# Nanobody mutations against a histidine triad domain protein

The target was a histidine triad domain protein from Lachnospiraceae, possibly one domain of a longer chain. The site combined two helical segments with neighbouring loops.

Target sequence: MRCMYCEEGGPDLIRIRKVKRHTLYLHRDQTYPGRCILAAEQHIKKLTDLTAEEYTQLCREMYTAAVILNRLFSPDKINYAILGDCSEHLHIHIVPKYKEKKNWGYLFEMNEEHPVLLENEAYEAVRQRIIKELEREEAAL

Starting nanobody: QVQLVESGGGLVQAGGSLRLSCAASGSNISGLSVGWYRQAPGKQRELVAAIIGRVLELYADSVKGRFTLSRDNAKNTVYLQMNSLKPEDTAVYYCNVNLSSEYWGQGTQVTVSS

Computed backbone of the complex, before any changes:
Amino acid sequence: MRCMYCEEGGPDLIRIRKVKRHTLYLHRDQTYPGRCILAAEQHIKKLTDLTAEEYTQLCREMYTAAVILNRLFSPDKINYAILGDCSEHLHIHIVPKYKEKKNWGYLFEMNEEHPVLLENEAYEAVRQRIIKELEREEAAL
Amino acid sequence: QVQLVESGGGLVQAGGSLRLSCAASGSNISGLSVGWYRQAPGKQRELVAAIIGRVLELYADSVKGRFTLSRDNAKNTVYLQMNSLKPEDTAVYYCNVNLSSEYWGQGTQVTVSS
């Protein structure tokens, strides 16, 4: 099977843009509003295949995404997970959590049977707000 | 299951104002994503205004500065204040919860005469 992150992120993801080197995707399952994935630029399979400097850069971009998601969505907490059992391309799940919403106090459900899906225009509006915030972060450098 | 009732539409002259209401029953909509869409005859439904998650407010460029979305948690109701109305705003307006394609009400007609 071809790597979805090398191509365009697959059917469950909407490409937002690169943060700096790594690509941020909006997940179509919005059961957790603001759910995103940060995918490594290169087809790297293991976290430990990165040099320390490369890992530091990935962490900086994860942090930038987290700052933006906190600002836009005001979650109670963000969960971060690096898994990769099924898709080997290194990626970080970035999942905002809310006390009044599903699975507070438990792991997020990665594969919801009945996901909350938005209309396409709503996805695009969210995508554009994240892009605007990323541009603001670039300008502040 | 949430039930939504839109109201507040009508006929108004250009430059006028209307306030649309979306009253929810069956569940508390506090903290849910809510929004308004509109569909003019012969056109596709478009997003007008939304609150995504708790606080992220989105507005279509065509209504920014003229329309204001608000929520009254005590009444379990979402409002769309529409000011400086134009003939181009003529459409059926729909309230939607979780911004899902599965839940659409009957809508409320807004007609803006020139």

All structures and binding outcomes here were computational estimates, and none was measured. Numbering ran sequentially along each chain, without an antibody scheme. Each design was built on the best one so far, called the template, and compared with it.

## CDR2 and its neighbours

The first mutation was R54F in CDR2. The starting nanobody could not be placed confidently on the target, so Arg54 had no dependable contacts. The variant's predicted grip tightened, and it became the template. Phe54 lay against target Pro33, Tyr98 and Lys101. A proline ring, an aromatic ring and a lysine's hydrocarbon stem probably suited phenylalanine, whereas arginine would have brought positive charge near that lysine.

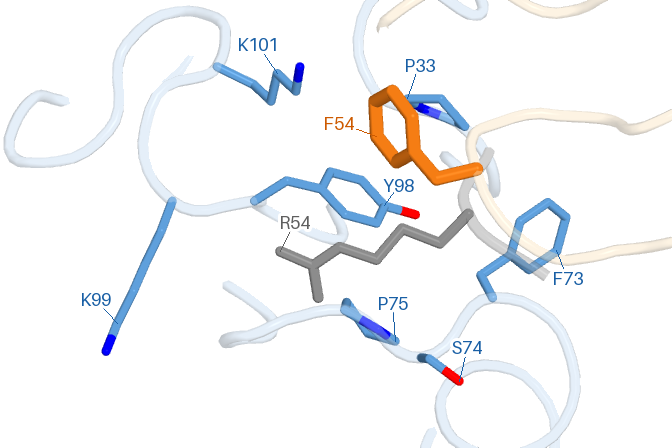
R54F near target Pro33, Tyr98 and Lys101, with the old side chain gray, the new one orange and target residues blue. Dashes in these pictures mark polar contacts in a single prediction; the text follows the consensus of the predictions, so the two can differ.

Next came G31D+I52V. Gly31 in CDR1 had grazed target Lys101, and Ile52 in CDR2 had rested on target Val126. Once both were introduced, the modelled interaction strengthened, and both were kept. Asp31 formed a salt bridge with Lys101, while Val52 preserved the Val126 contact. The charge pair was the likelier cause, although the mutations were not separated.

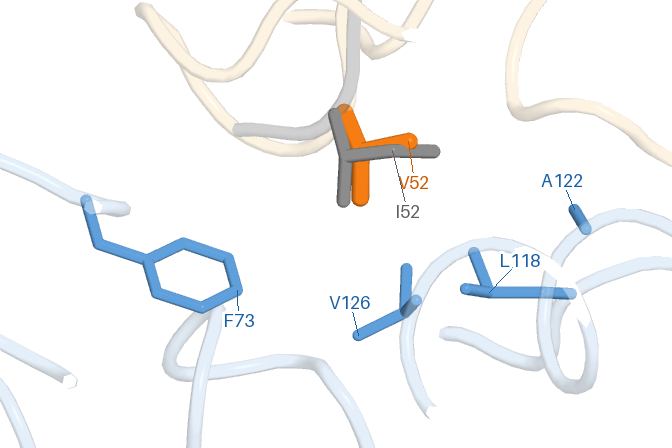
I52V beside target Phe73, Leu118, Ala122 and Val126.

V55S replaced a CDR2 valine that had leaned on target Phe73. The result was a tighter predicted binder, and it became the template. Ser55 hydrogen-bonded to the backbone of Phe73, suggesting that a small polar group served this spot better than a hydrophobic one.

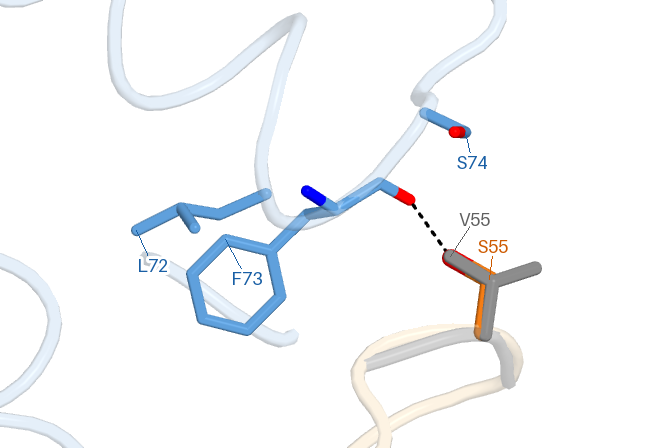
V55S beside target Leu72, Phe73 and Ser74.

L56V shortened the adjacent leucine, which had contacted target Leu72, Phe73 and Arg129. This design was computed to bind far more weakly than the template and was dropped. Val56 retained Leu72 and Phe73 but no longer reached Arg129, so leucine's length probably mattered. Elsewhere, target Glu119 lost a hydrogen bond from binder Tyr37 and gained one from the backbone of binder Ser101.

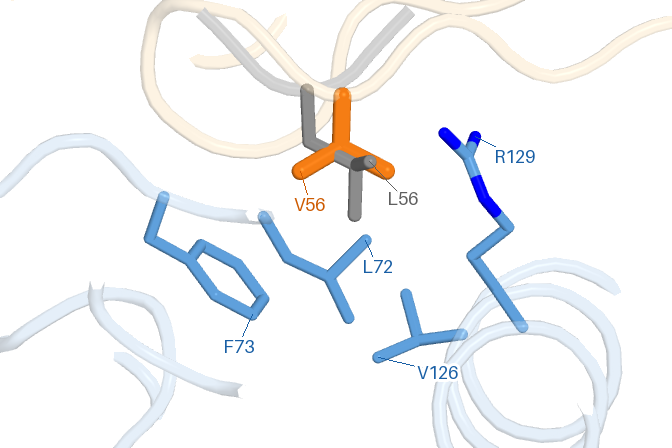
L56V among target Leu72, Phe73, Val126 and Arg129.

L56I+N98K changed that same leucine along with CDR3 Asn98, which had brushed target Val116, Leu117 and Leu118. The model suggested that the pair severely hindered recognition, and it was discarded. No reliable pose remained to inspect. Isoleucine branches near the backbone, as valine does, and may have fitted poorly, but the lysine could equally have been responsible.

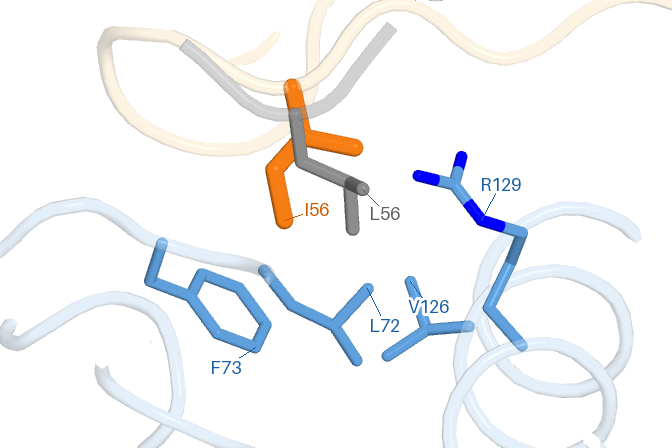
L56I among target Leu72, Phe73, Val126 and Arg129.

## CDR3 and the loops across from it

S100Q+S101P altered two CDR3 serines. Both had lightly touched target Glu119, and Ser100 had also grazed Leu117. The pair was predicted to be detrimental to binding, so the template stood. Gln100 found no stable partner, and Pro101 only skimmed Glu119. Binder Leu99 lost its backbone hydrogen bond with Glu119 and its contact with target Ala122, suggesting that the loop had shifted.

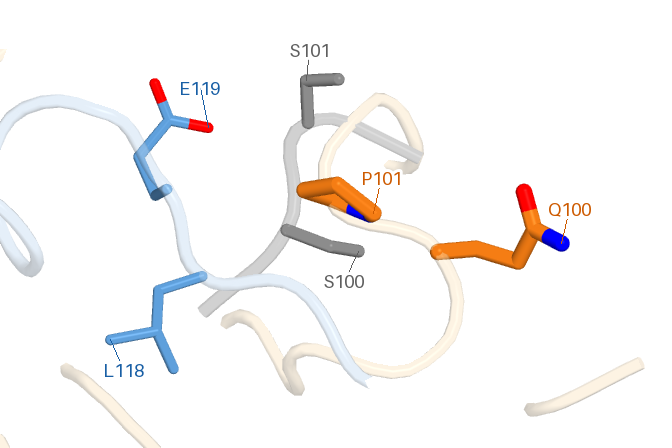
S100Q+S101P near target Leu118 and Glu119, with the old binder laid onto the new pose.

In S30D+G53A, the residues replaced were CDR1 Ser30, whose backbone hydrogen-bonded to target Lys101, and CDR2 Gly53, which just reached target Pro33. The modelled grip loosened sharply, and neither mutation was kept. The nanobody could no longer be placed with confidence, so no contacts showed which mutation was at fault.

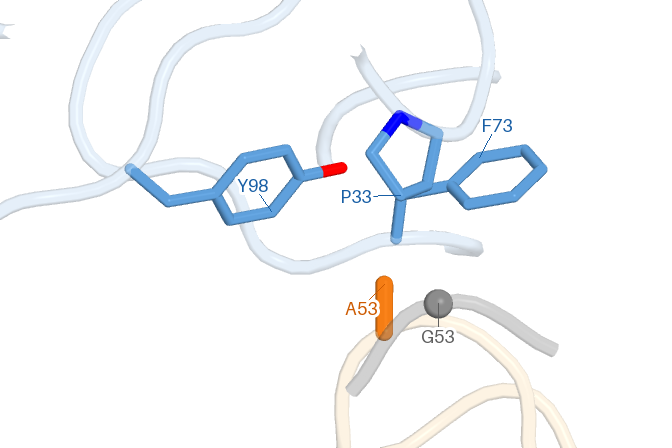
G53A near target Pro33, Phe73 and Tyr98.

S30V+S101L put hydrophobic side chains in place of the serines by target Lys101 and Glu119, respectively. With these in place, the predicted interaction weakened, and the design was set aside. Leu101 settled against Glu119, but Val30 lost the backbone hydrogen bond and only grazed the lysine. Nonpolar contact with a charged residue may have been poor compensation.

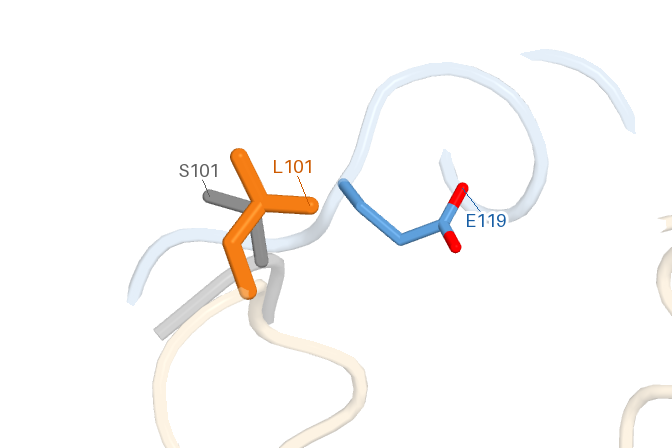
S101L beside target Glu119.

S100Y enlarged the serine that had brushed target Leu117 and Glu119. This gave a looser predicted binder than the template, which was retained. Tyr100 made only glancing contact with target Pro115 and Leu117. Binder Trp104 gained contact with Glu119, but Leu99 again lost its hold on Glu119 and Ala122. The larger side chain seemed to displace the loop without finding a pocket.

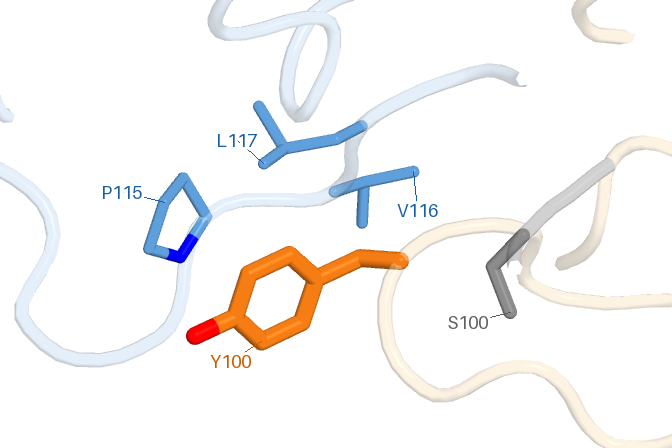
S100Y near target Pro115, Val116 and Leu117, with the old binder laid onto the new pose.

F54R+L99G removed the ring lying on target Pro33, Tyr98 and Lys101, together with the CDR3 leucine that engaged target Glu119 and Ala122. It was computed to bind more weakly and was not kept.

Arg54 touched Tyr98, formed a salt bridge with target Asp76 and hydrogen-bonded to the target Ser74 backbone. Gly99 paired backbones with target Leu117, and binder Ser55 gained bonds to Leu72 and Ser74. However, binder Ser30, Tyr37 and Leu47 lost their hydrogen bonds to target Lys101, Glu119 and Glu121, respectively. The new polar contacts apparently did not repay these losses and the missing ring, though neither mutation could be blamed alone.

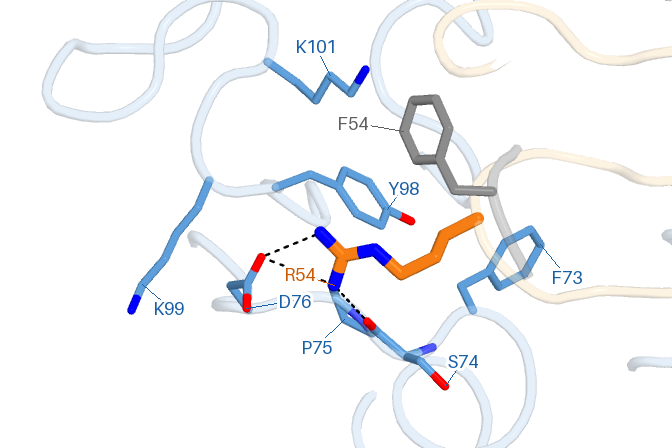
F54R among target Ser74, Asp76, Tyr98 and Lys101.

## The CDR2 turn and CDR1

G53A by itself added a methyl group where glycine had skimmed target Pro33. The model suggested that it greatly hindered recognition, and it was rejected. Ala53 pressed on target Pro33, Phe73 and Tyr98, but binder Val52 lost Val126 and Phe54 lost Pro33. The methyl probably wedged its neighbours off the surface, which could also have accounted for the S30D+G53A result.

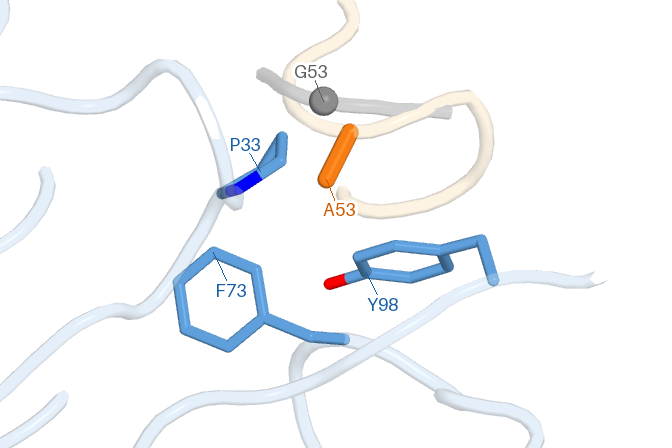
G53A alone, beside target Pro33, Phe73 and Tyr98.

S30Q+F54M changed the serine whose backbone bonded to target Lys101 and the phenylalanine resting on Pro33, Tyr98 and Lys101. The combination was predicted to harm binding and was dropped. Gln30 merely grazed Lys101, while Met54 lost Pro33 and only brushed the other two. Binder Ser55 gained a bond to target Ser74, and binder Tyr37 lost its bond to Glu119. Flexible methionine may have been a poor substitute for a flat ring.

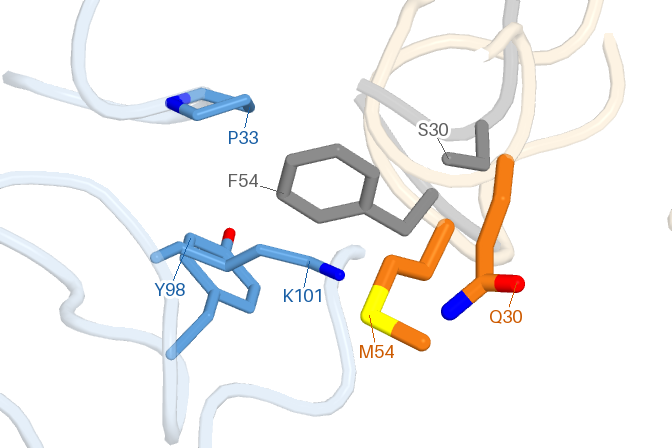
S30Q+F54M near target Pro33, Tyr98 and Lys101.

D31S+S55T replaced the aspartate paired with target Lys101 and the serine bonded to the target Phe73 backbone. The predicted grip loosened, leaving the template unchanged. Thr55 kept the hydrogen bond and added contact with target Ser74, whereas Ser31 hardly reached Lys101. Losing the salt bridge was the more plausible cause.

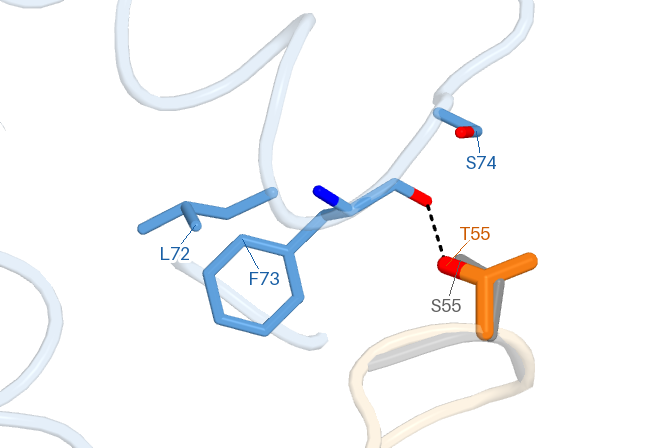
S55T beside target Leu72, Phe73 and Ser74.

V52T swapped a methyl for a hydroxyl in the valine resting on target Val126. Once it was introduced, the computed interaction weakened drastically, so valine stayed. No trustworthy pose emerged. Because threonine and valine are similar in shape, the likely problem was a polar group in a hydrophobic contact.

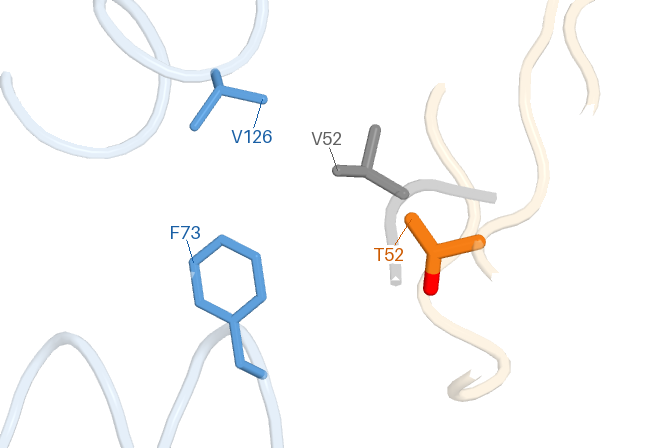
V52T near target Phe73 and Val126, with the variant laid onto the earlier design's pose.

## Around position 99 of CDR3

L99G+E102S changed two CDR3 residues. Leu99 had paired backbones with target Glu119 and touched Ala122, while Glu102 had no consistent partner. The result was a far tighter predicted binder, and it became the template.

Gly99 only brushed target Pro115, Val116 and Leu117, but Ser102 hydrogen-bonded to Glu119. In the framework, Arg45 formed salt bridges with target Glu119 and Glu121. Tyr37 gained contact with Glu121, although it and Leu47 lost their hydrogen bonds. Removing a negative charge near these glutamates, and perhaps freeing the loop, may have let the framework settle against them. The two mutations' shares remained unresolved.

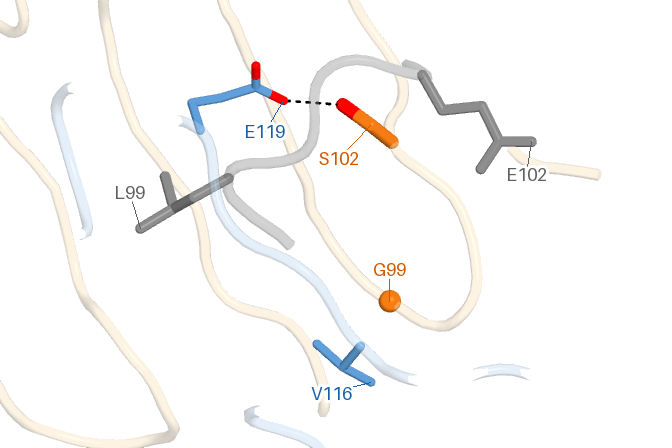
L99G+E102S near target Val116 and Glu119, with the old binder laid onto the new pose.

G99I put bulk back where glycine had grazed target Pro115, Val116 and Leu117. This design was expected to bind more weakly than the template and was discarded. Ile99 paired backbones with Leu117, while binder Asn98 and Ser100 gained contacts with target Leu117 and His114, respectively. These gains did not explain the decline, though the loop may have needed glycine's flexibility.

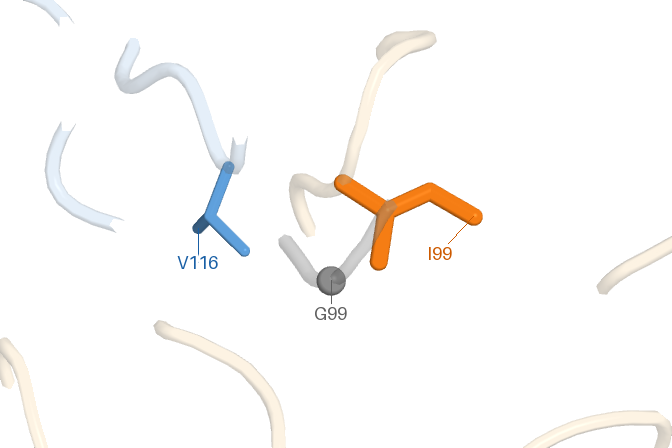
G99I beside target Val116.

G53I+G99M enlarged both the glycine by target Pro33 and the glycine by target Pro115 to Leu117. The model suggested that this badly hindered recognition, and it was not kept. No convincing pose was found. Since even alanine had been costly at position 53, isoleucine was the main suspect, although methionine may have contributed.

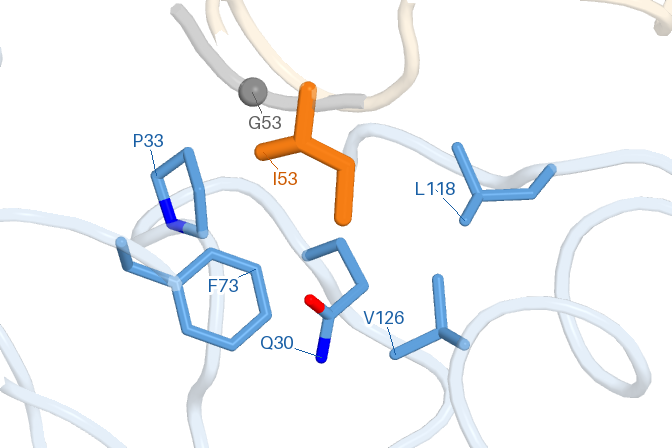
G53I among target Gln30, Pro33, Phe73, Leu118 and Val126.

## The interface as a whole

The best design carried G31D+I52V+R54F+V55S+L99G+E102S. It had a confidently modelled interface and was predicted to bind far better than the start.

Final sequence: QVQLVESGGGLVQAGGSLRLSCAASGSNISDLSVGWYRQAPGKQRELVAAIVGFSLELYADSVKGRFTLSRDNAKNTVYLQMNSLKPEDTAVYYCNVNGSSSYWGQGTQVTVSS

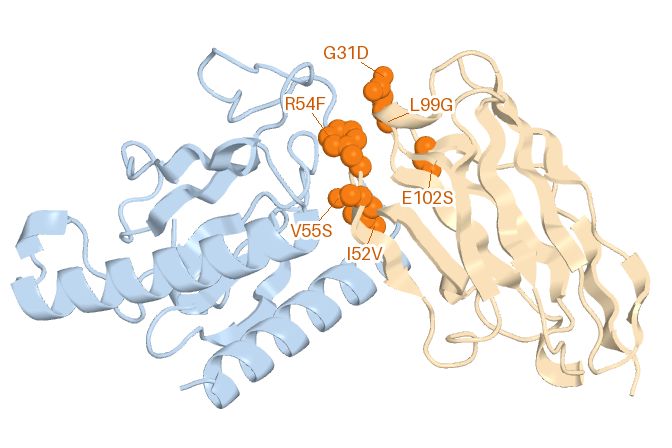
The final complex, with the target pale blue, the binder pale orange and side chains differing from the start as orange spheres.

The predictions favored a closely fitted CDR2. That meant a nonpolar residue at 52 against target Val126, glycine at 53, an aromatic ring at 54 over Pro33, Tyr98 and Lys101, and a small hydroxyl at 55 for the Phe73 backbone. Binder Leu56 reached across target Leu72, Phe73 and Arg129, supported by the Glu57 backbone on Arg129 and by Leu58 on Ala125, Val126 and Arg129.

Around this core, they favored complementing the target's charges. Binder Asp31 met target Lys101, while Arg45 met Glu119 and Glu121. Binder Asn98 and Ser102 hydrogen-bonded to Glu119, helped by packing from Tyr37, Leu47 and Trp104 on the glutamates. In that arrangement, glycine was preferred to isoleucine at 99. Binder Lys64 remained near target Lys132, a possible repulsion that was never tested.

The clearest things to avoid were a polar group at 52, any side chain at 53, a shorter residue at 56 and extra bulk at 100. Added contacts often came with weaker predicted binding when neighbouring residues lost theirs.